The binder, a nanobody, covered a helical surface of the flagellar protein FliT from Methylobacter. Leucines, an alanine and a tryptophan made up the nonpolar part of that surface, with an asparagine and several charged side chains alongside. All structures and binding outcomes described here came from computation, and none was measured.

Target sequence: MSLSIQQNKLAEIIDFTDKMLGYANAGDWESVDALQRIRDGVITDLFSDSVIVEADFLAEQIRHILKVDKEIMALGWLYRNDLQEQLRKIQQGKSAVKAYSAL

Starting nanobody sequence: QVQLVESGGGSVQPGESLRLSCQASGRLSDVAVMAWYRQAPGKQRELVARILSSRPTKYGDSAWGRFTISRDNTRNTVYLQMTSLNVEDTAVYYCNGVAADDVDPGIVEQYWGRGTQVTVSS

Predicted structure:
């Protein structure tokens, strides 16, 4: 794999990462999941061969990806926590109805 | 271990401005998402604004166009600049932080401040 091809793949990974953050912040978790699958494929392709991209530049890009991924994970946690709270309220309502019906 | 302390609340007249501050006693740089929530009497807590460590991003419907969130990691502080305040903005305002662990980002911790009162009355 040539240097220019590796640089293009790395740029794609960064672009997908930034787009995933935008979708996560907008609450579009289906798009986040879809882009993550595509990004994982490009990551696998890039590292399937010896990476000849300059080491300090590669490290900088990896730090960016990891920082953004932590932000996406925090947003995902907030989303899932909100869903669990809504589900808990629904289950509490169902339990109250069952108790009255059993009387 | 991170403690969040809000300040800058108070009583103002409609149309005036306030700036809220949230000071962290701990490693704010490890907190991925910072936010302001508010809770008015008899209402559920709602998102006002949130900011990511990399860029400002989202405002709640009630804050749109009037409020600005910003972050100063060197001062360990998050700000909420509120303008064009009206009576419906009266609430307790809470600072919130969410951090993903550096080693295992699937582990997430949430932090809340004690809140600061904002009262808007003629």
């Amino acid at each position: 794999m040539s240097l220019s091809i590796q640089q293009n793949k790395l740029a794609e990974i960064i672009d997908f990462t930034d787009k995933m953050l935008g979708y996560a912040n907008a609450g579009d978790w289906e798009s986040v999941d879809a882009l993550q699958r595509i990004r994982d494929g490009v990551i696998t392709d890039l590292f399937s061969d010896s990476v000849i991209v300059e080491a300090d530049f590669l490290a900088e890009q990896i730090r960016h990806i990891l920082k953004v991924d932590k932000e996406i994970m925090a947003l995902g946690w907030l989303y899932r926590n909100d869903l669990q709270e809504q589900l808990r309220k629904i289950q509490q309502g169902k339990s109250a109805v069952k108790a009255y019906s059993a009387l | 271990q991170v403690q969040l302390v809000e300040s800058g609340g108070g009583s103002v007249q409609p149309g005036e401005s306030l700036r809220l501050s949230c000071q962290a006693s701990g490693r704010l740089s490890d907190v991925a998402v910072m936010a302001w929530y508010r809770q008015a009497p008899g209402k559920q807590r709602e998102l006002v604004a949130r900011i990511l460590s990399s860029r400002p991003t989202k405002y709640g419907d009630s804050a749109w166009g009037r409020f600005t969130i910003s972050r100063d990691n060197t001062r360990n502080t998050v700000y909420l600049q509120m303008t064009s305040l009206n009576v419906e903005d009266t609430a307790v305002y809470y600072c919130n932080g969410v951090a993903a662990d550096d080693v295992d980002p699937g582990i997430v911790e949430q932090y809340w401040g004690r809140g600061t009162q904002v009262t808007v009355s003629s």

Residues are numbered sequentially along each chain, without an antibody numbering scheme. In the starting model, the binder's CDR1 rested on target E71 and L75. CDR2 made hydrogen bonds to target N25 and E71, lay against L21 and L75, and formed a salt bridge with D18. CDR3 covered target K70, A74, W77 and L78.

## Variant 1: R50F + L52F

Both substitutions lay in CDR2. R50 had hydrogen-bonded to target N25 and rested on L75, while L52 had sat against target L21 and L75. For this variant, the interface was predicted to bind far worse than that of the starting design.

No reliable bound arrangement emerged. Phenylalanine cannot supply arginine's hydrogen bond, and the rings may have crowded each other over the target's leucines, but the effects could not be separated.

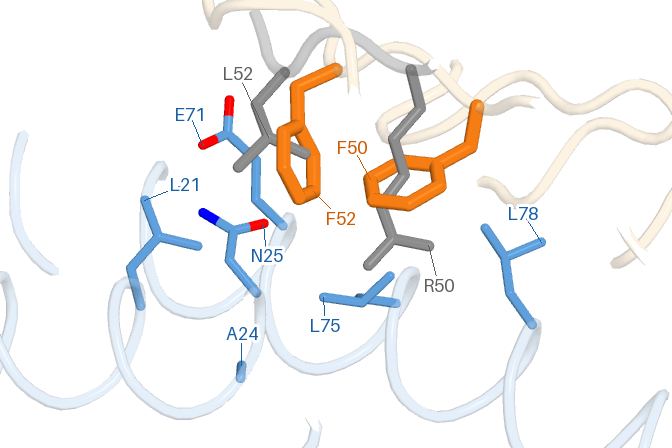
R50F + L52F near target L21, N25, E71 and L75, with old side chains in gray, new ones in orange and target residues in blue. These views use one predicted model apiece and draw its polar contacts as dashes; only those that persist from model to model count as bonds in the text.

## Variant 2: R50Y + P105S + G106V

R50, the partner of target N25 and L75, was replaced together with two CDR3 residues. P105 had leaned on target K70, and G106 had only grazed target M73. Given these substitutions, predicted binding dropped steeply.

The model could not place the binder with confidence. Tyrosine can donate a hydrogen bond, but its rigid ring may not have reached the way arginine did. Exchanging a proline and a glycine could also have reshaped CDR3.

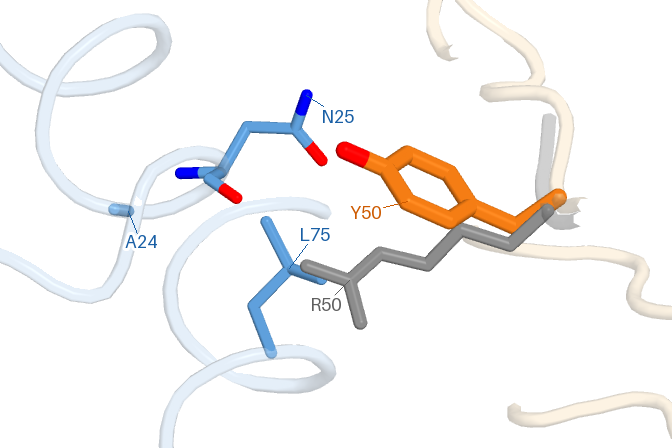
R50Y beside target A24, N25 and L75, with the variant overlaid on the earlier design's pose.

## Variant 3: R50T

Here R50 was changed alone, exchanging the long side chain that touched target N25 and L75 for a short, branched one. With R50T, modelled binding weakened greatly.

The position of the binder became uncertain. This substitution was therefore enough to undo the predicted complex, probably because threonine was too short to span the distance to the target.

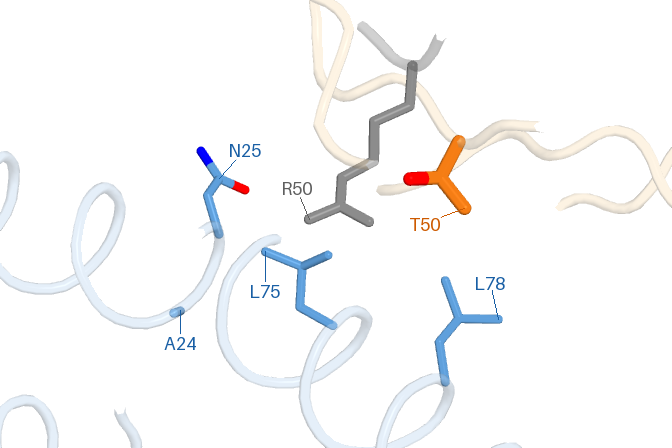
R50T with target A24, N25, L75 and L78.

## Variant 4: L52Y + S53D + Q110Y

In CDR2, L52 had covered target L21 and L75, and S53 had hydrogen-bonded to target E71 through both backbone and side chain. Q110 in CDR3 had lain against target W77. The variant was predicted to be strongly affinity-lowering.

It gave no dependable pose to inspect. A bulky tyrosine over the leucines and an aspartate near the target's glutamate were possible liabilities, but no single substitution could be blamed.

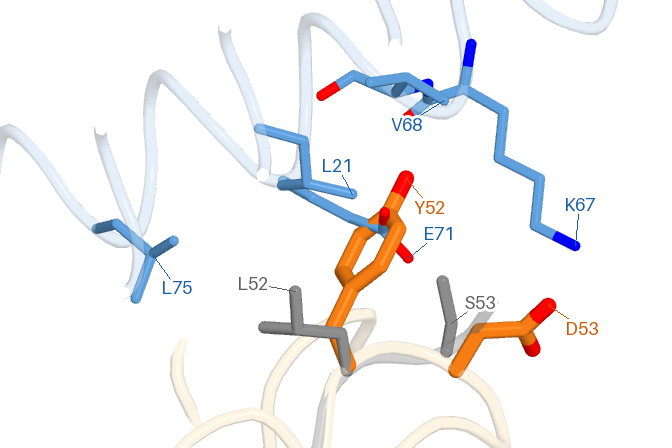
L52Y + S53D near target L21, K67, E71 and L75, superimposed on the earlier design's pose.

## Variant 5: S54Y + D101E

S54 in CDR2 had also held target E71 through backbone and side-chain hydrogen bonds. D101 in CDR3 had merely brushed target K70. The resulting interface was computed to bind worse.

The binder had no well-defined placement. D101E was chemically mild, so the likelier cause was a large ring replacing a small serine next to target E71, although that remained an inference.

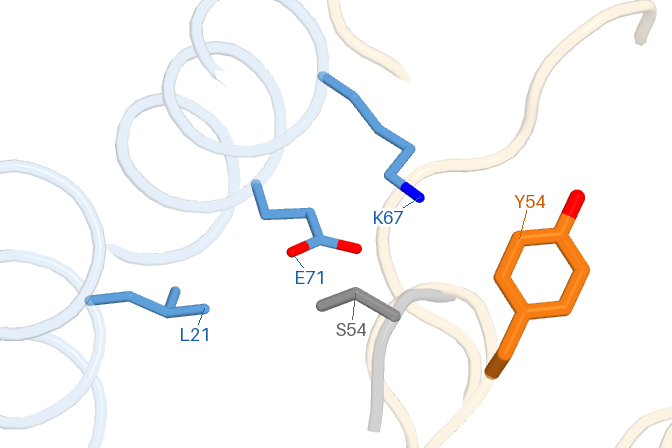
S54Y with target L21, K67 and E71.

## Variant 6: L52G + S53D + T57Y

All three substitutions fell in CDR2. L52 had rested on target L21 and L75, S53 had bonded to target E71, and T57 had made glancing contact with target N25. Predicted binding stayed about level, and the starting design remained the best design so far.

G52 gave up the leucine contacts and only skimmed target E71, and R50 lost its hydrogen bond to target N25. In exchange, D53 formed a salt bridge with target K67 and Y57 lay against N25. These gains plausibly offset the losses. Aspartate at 53 was evidently tolerable in at least this setting.

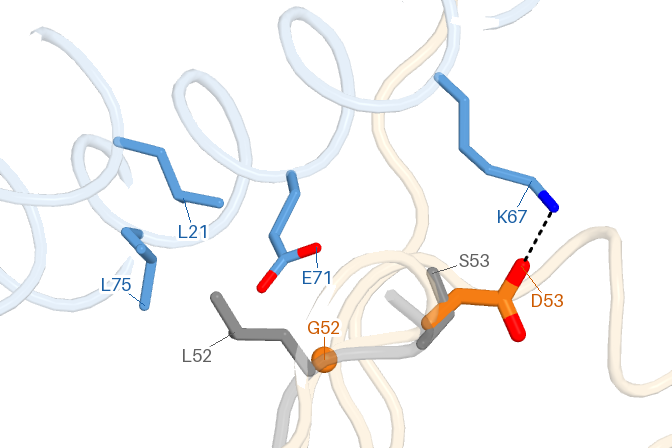
L52G + S53D with target L21, K67, E71 and L75.

## Variant 7: R50S + K58Q

R50 had engaged target N25 and L75, whereas K58, also in CDR2, had been at the fringe of N25. With this pair, predicted binding weakened.

No trustworthy complex was obtained. Serine, like threonine, probably lacked the reach needed at position 50, though K58Q may have contributed.

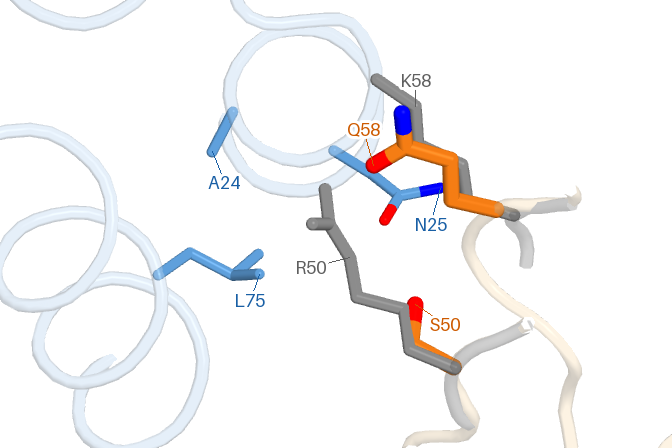
R50S + K58Q near target A24, N25 and L75, shown on the earlier design's pose.

## Variant 8: Q110E

Q110 in CDR3 had rested on target W77, and glutamate added a negative charge with little change in shape. The variant was predicted to be affinity-enhancing and became the best design so far.

E110 still lay against target W77, and the differences appeared elsewhere. The binder's V31 settled onto target K67, K70 and E71, while A32 left E71 and R50 lost its contacts with target N25 and L75. This suggested a small shift of the whole binder, but the contacts did not explain the gain.

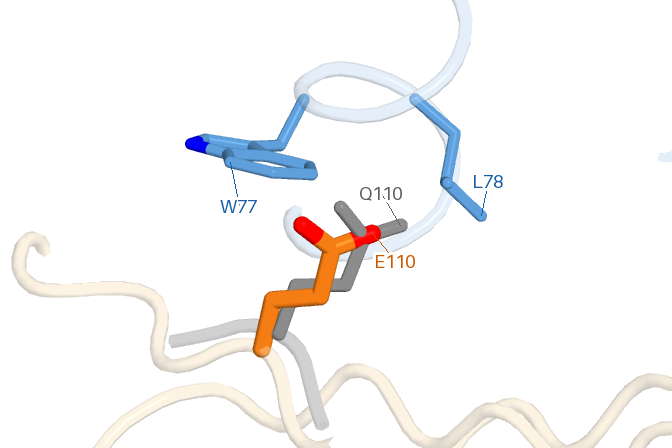
Q110E with target W77 and L78.

## Variant 9: S54K + D101T + D102S

In the design carrying Q110E, S54 had no persistent contact with the target. D101 had grazed target K70, and its CDR3 neighbor D102 had formed a salt bridge with that lysine. For this variant, the interface was expected to bind much worse.

The model found no convincing pose. Removing both aspartates and adding a lysine made the binder more positive opposite target K67 and K70. That, with the removal of the salt-bridging side chain, offered a likely explanation.

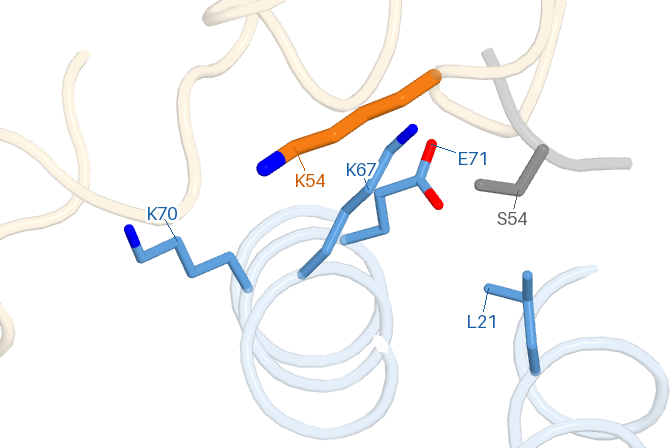
S54K near target L21, K67, K70 and E71, with the variant placed on the earlier design's pose.

## Variant 10: S54T + V108P + E110Q

S54 had lacked a stable partner, while V108 and E110 in CDR3 had both touched target W77. Given these substitutions, computed binding dropped.

T54 remained without a steady contact, and P108 and Q110 both stayed on target W77. The binder's P105 gained contact with target M73, but V98 lost target A74. Undoing Q110E may have accounted for the decline, and proline may also have constrained the loop.

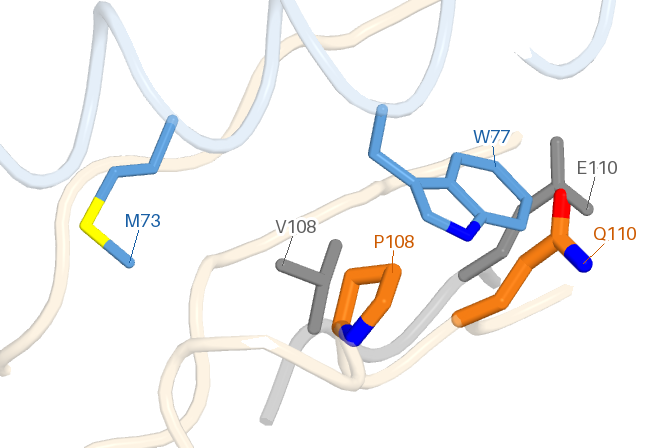
V108P + E110Q with target M73 and W77.

## Variant 11: V31I + V108I

Two valines were each lengthened by one carbon. V31 in CDR1 had sat against target K67, K70 and E71, and V108 in CDR3 against target W77. With V31I + V108I, predicted binding improved, and both joined Q110E in the best design so far.

I108 stayed on target W77, whereas I31 kept no lasting contact. The binder's A32 returned to target E71, and R50 hydrogen-bonded to both the backbone and side chain of target N25, although V33 lost target A74. Better seating of R50 or fuller coverage of the tryptophan could have helped, but neither substitution was tested alone.

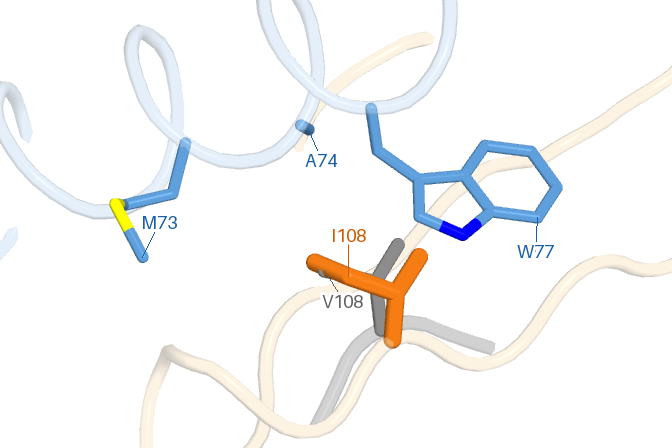
V108I with target M73, A74 and W77.

## Variant 12: R55G + P105L + G106T

R55 in CDR2, initially paired with target D18, no longer had a steady partner. In CDR3, P105 had lightly touched target K70 and M73, and G106 had brushed M73. The variant was computed to be affinity-enhancing, and all three substitutions were carried into the best design so far.

L105 lay across target D69, K70 and M73, and I108 now reached M73 as well. G55 had no stable contact, T106 still only skimmed M73, and the binder's T57 lost a backbone hydrogen bond to target N25. Leucine suits both methionine and the aliphatic stem of lysine, making P105L the most plausible contributor, though it was not isolated.

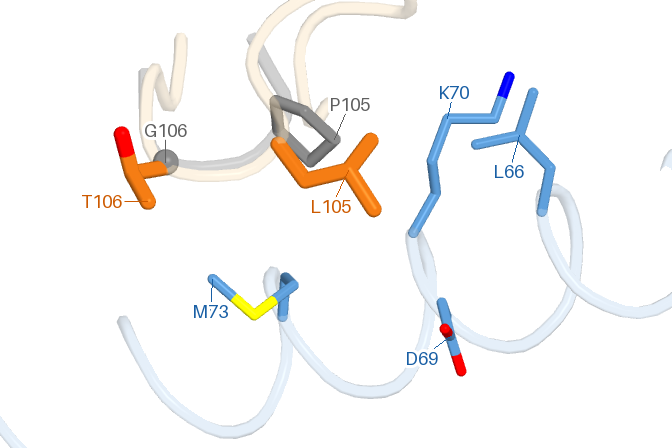
P105L + G106T with target L66, D69, K70 and M73.

## Variant 13: V33T

V33 in CDR1 had rested on target L75 and L78, and threonine swapped one of its methyl groups for a hydroxyl. The V33T interface was predicted to bind about the same, so valine was kept.

T33 held on to target L75 but not L78, while T57 regained its backbone hydrogen bond to target N25. The similar shape probably preserved most of the fit.

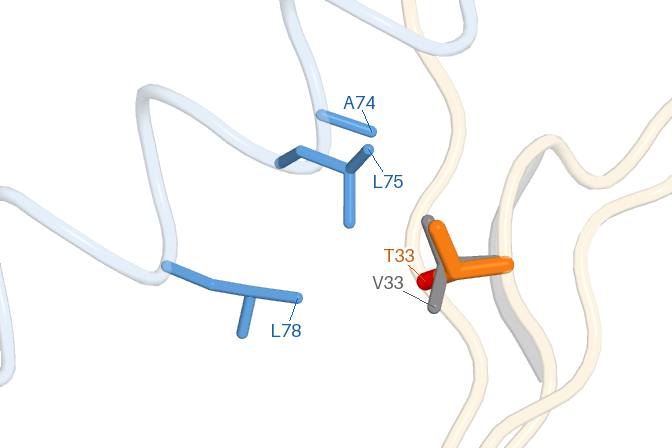
V33T with target A74, L75 and L78.

## Variant 14: R50K + L52F + D102A

R50 had bonded to target N25 and lain on L75, L52 had covered target L21 and L75, and D102 had paired with target K70. Given these substitutions, modelled binding fell sharply.

No pose could be assigned with confidence. Lysine kept the charge but lacked arginine's broad hydrogen-bonding group, phenylalanine added bulk, and alanine could not form a salt bridge. Any of these might have been responsible.

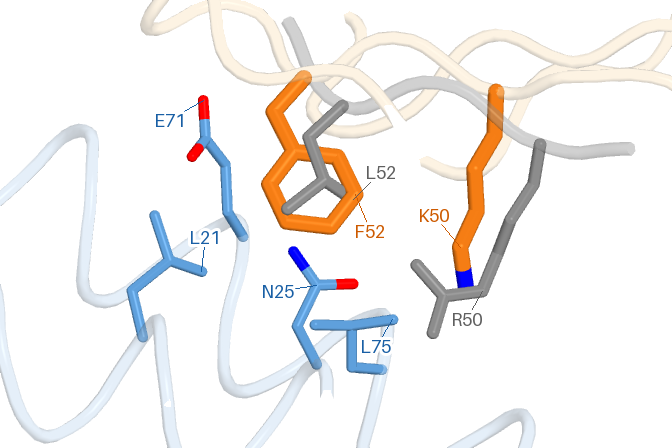
R50K + L52F with target L21, N25, E71 and L75.

## Variant 15: L52D + S53Q + I108M

L52 had sat on target L21 and L75, S53 had hydrogen-bonded to target E71, and I108 had touched target M73 and W77. With this combination, predicted binding weakened substantially.

D52 put a negative charge close to target E71, and Q53 lay against target K67 instead of bonding to E71. M108 covered target M73, A74 and W77. Elsewhere, V33 left target L75, R50 lost its bond to the backbone of target N25, and framework Q44 lost a hydrogen bond to target K89. Charge repulsion and disrupted CDR2 contacts probably outweighed anything the methionine offered.

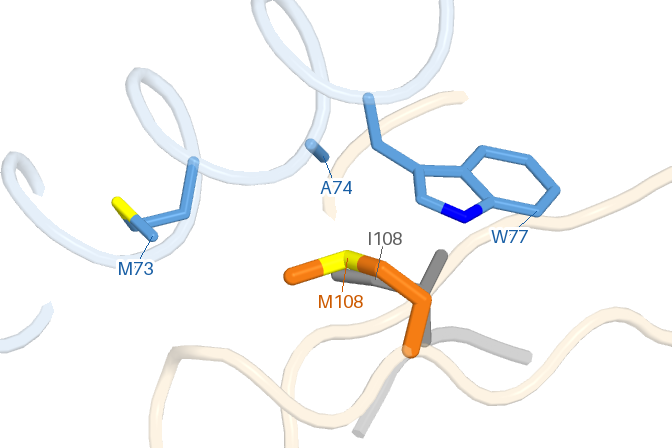
I108M with target M73, A74 and W77.

## Variant 16: E110R

E110 had rested on target W77, and arginine reversed its charge. The variant was predicted to be roughly affinity-preserving and was not carried forward.

R110 also lay against target W77. The binder's T57 gained a backbone hydrogen bond to target N25, while V98 lost contact with W77. Since either charge was accepted, the earlier gain from Q110E was unlikely to reflect a specific need for an acidic residue.

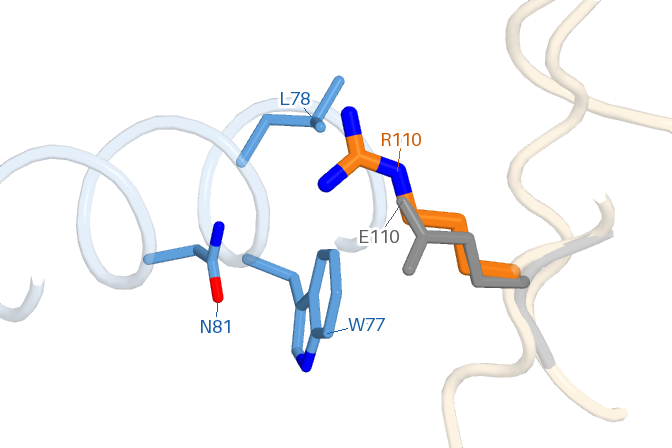
E110R with target W77, L78 and N81.

## The resulting design

The best design overall was variant 12, carrying V31I + R55G + P105L + G106T + V108I + Q110E. It had a confidently modelled interface and was predicted to bind far better than the starting nanobody.

Final sequence: QVQLVESGGGSVQPGESLRLSCQASGRLSDIAVMAWYRQAPGKQRELVARILSSGPTKYGDSAWGRFTISRDNTRNTVYLQMTSLNVEDTAVYYCNGVAADDVDLTIIEEYWGRGTQVTVSS

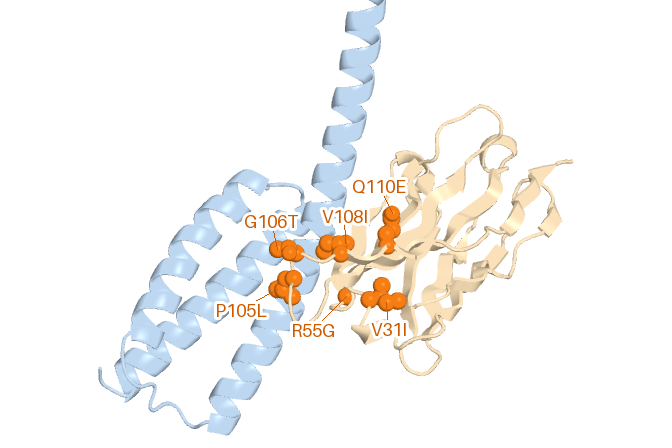
The whole final complex, with the target in pale blue, the binder in pale orange and side chains that differ from the start as orange spheres.

## What the predictions favored

In CDR2, the predictions favored arginine at 50, reaching target N25 and L75. Every variant that replaced it fared worse, although only threonine was tested alone and the hydrogen bond itself was not present in every good model. Leucine at 52 suited target L21 and L75, and serines at 53 and 54 suited target E71. Glycine at 52 with aspartate at 53 was a workable alternative when accompanied by T57Y.

In CDR3, they favored an aspartate at 102 facing target K70, and aliphatic side chains along the target's helix: V98 on A74, W77 and L78, L105 on D69, K70 and M73, and I108 on M73 and W77. Position 110 accepted glutamate or arginine against target W77. The small CDR1 residues A32 and V33, with threonine tolerated at 33, completed the interface along with A100 on target K70 and framework Q44 on target K89.

The predictions argued against shortening residue 50. With less certainty, because these changes came in groups, they also disfavored aromatic or acidic residues at 52, large residues at 54, and removal of the negative charge opposite target K70.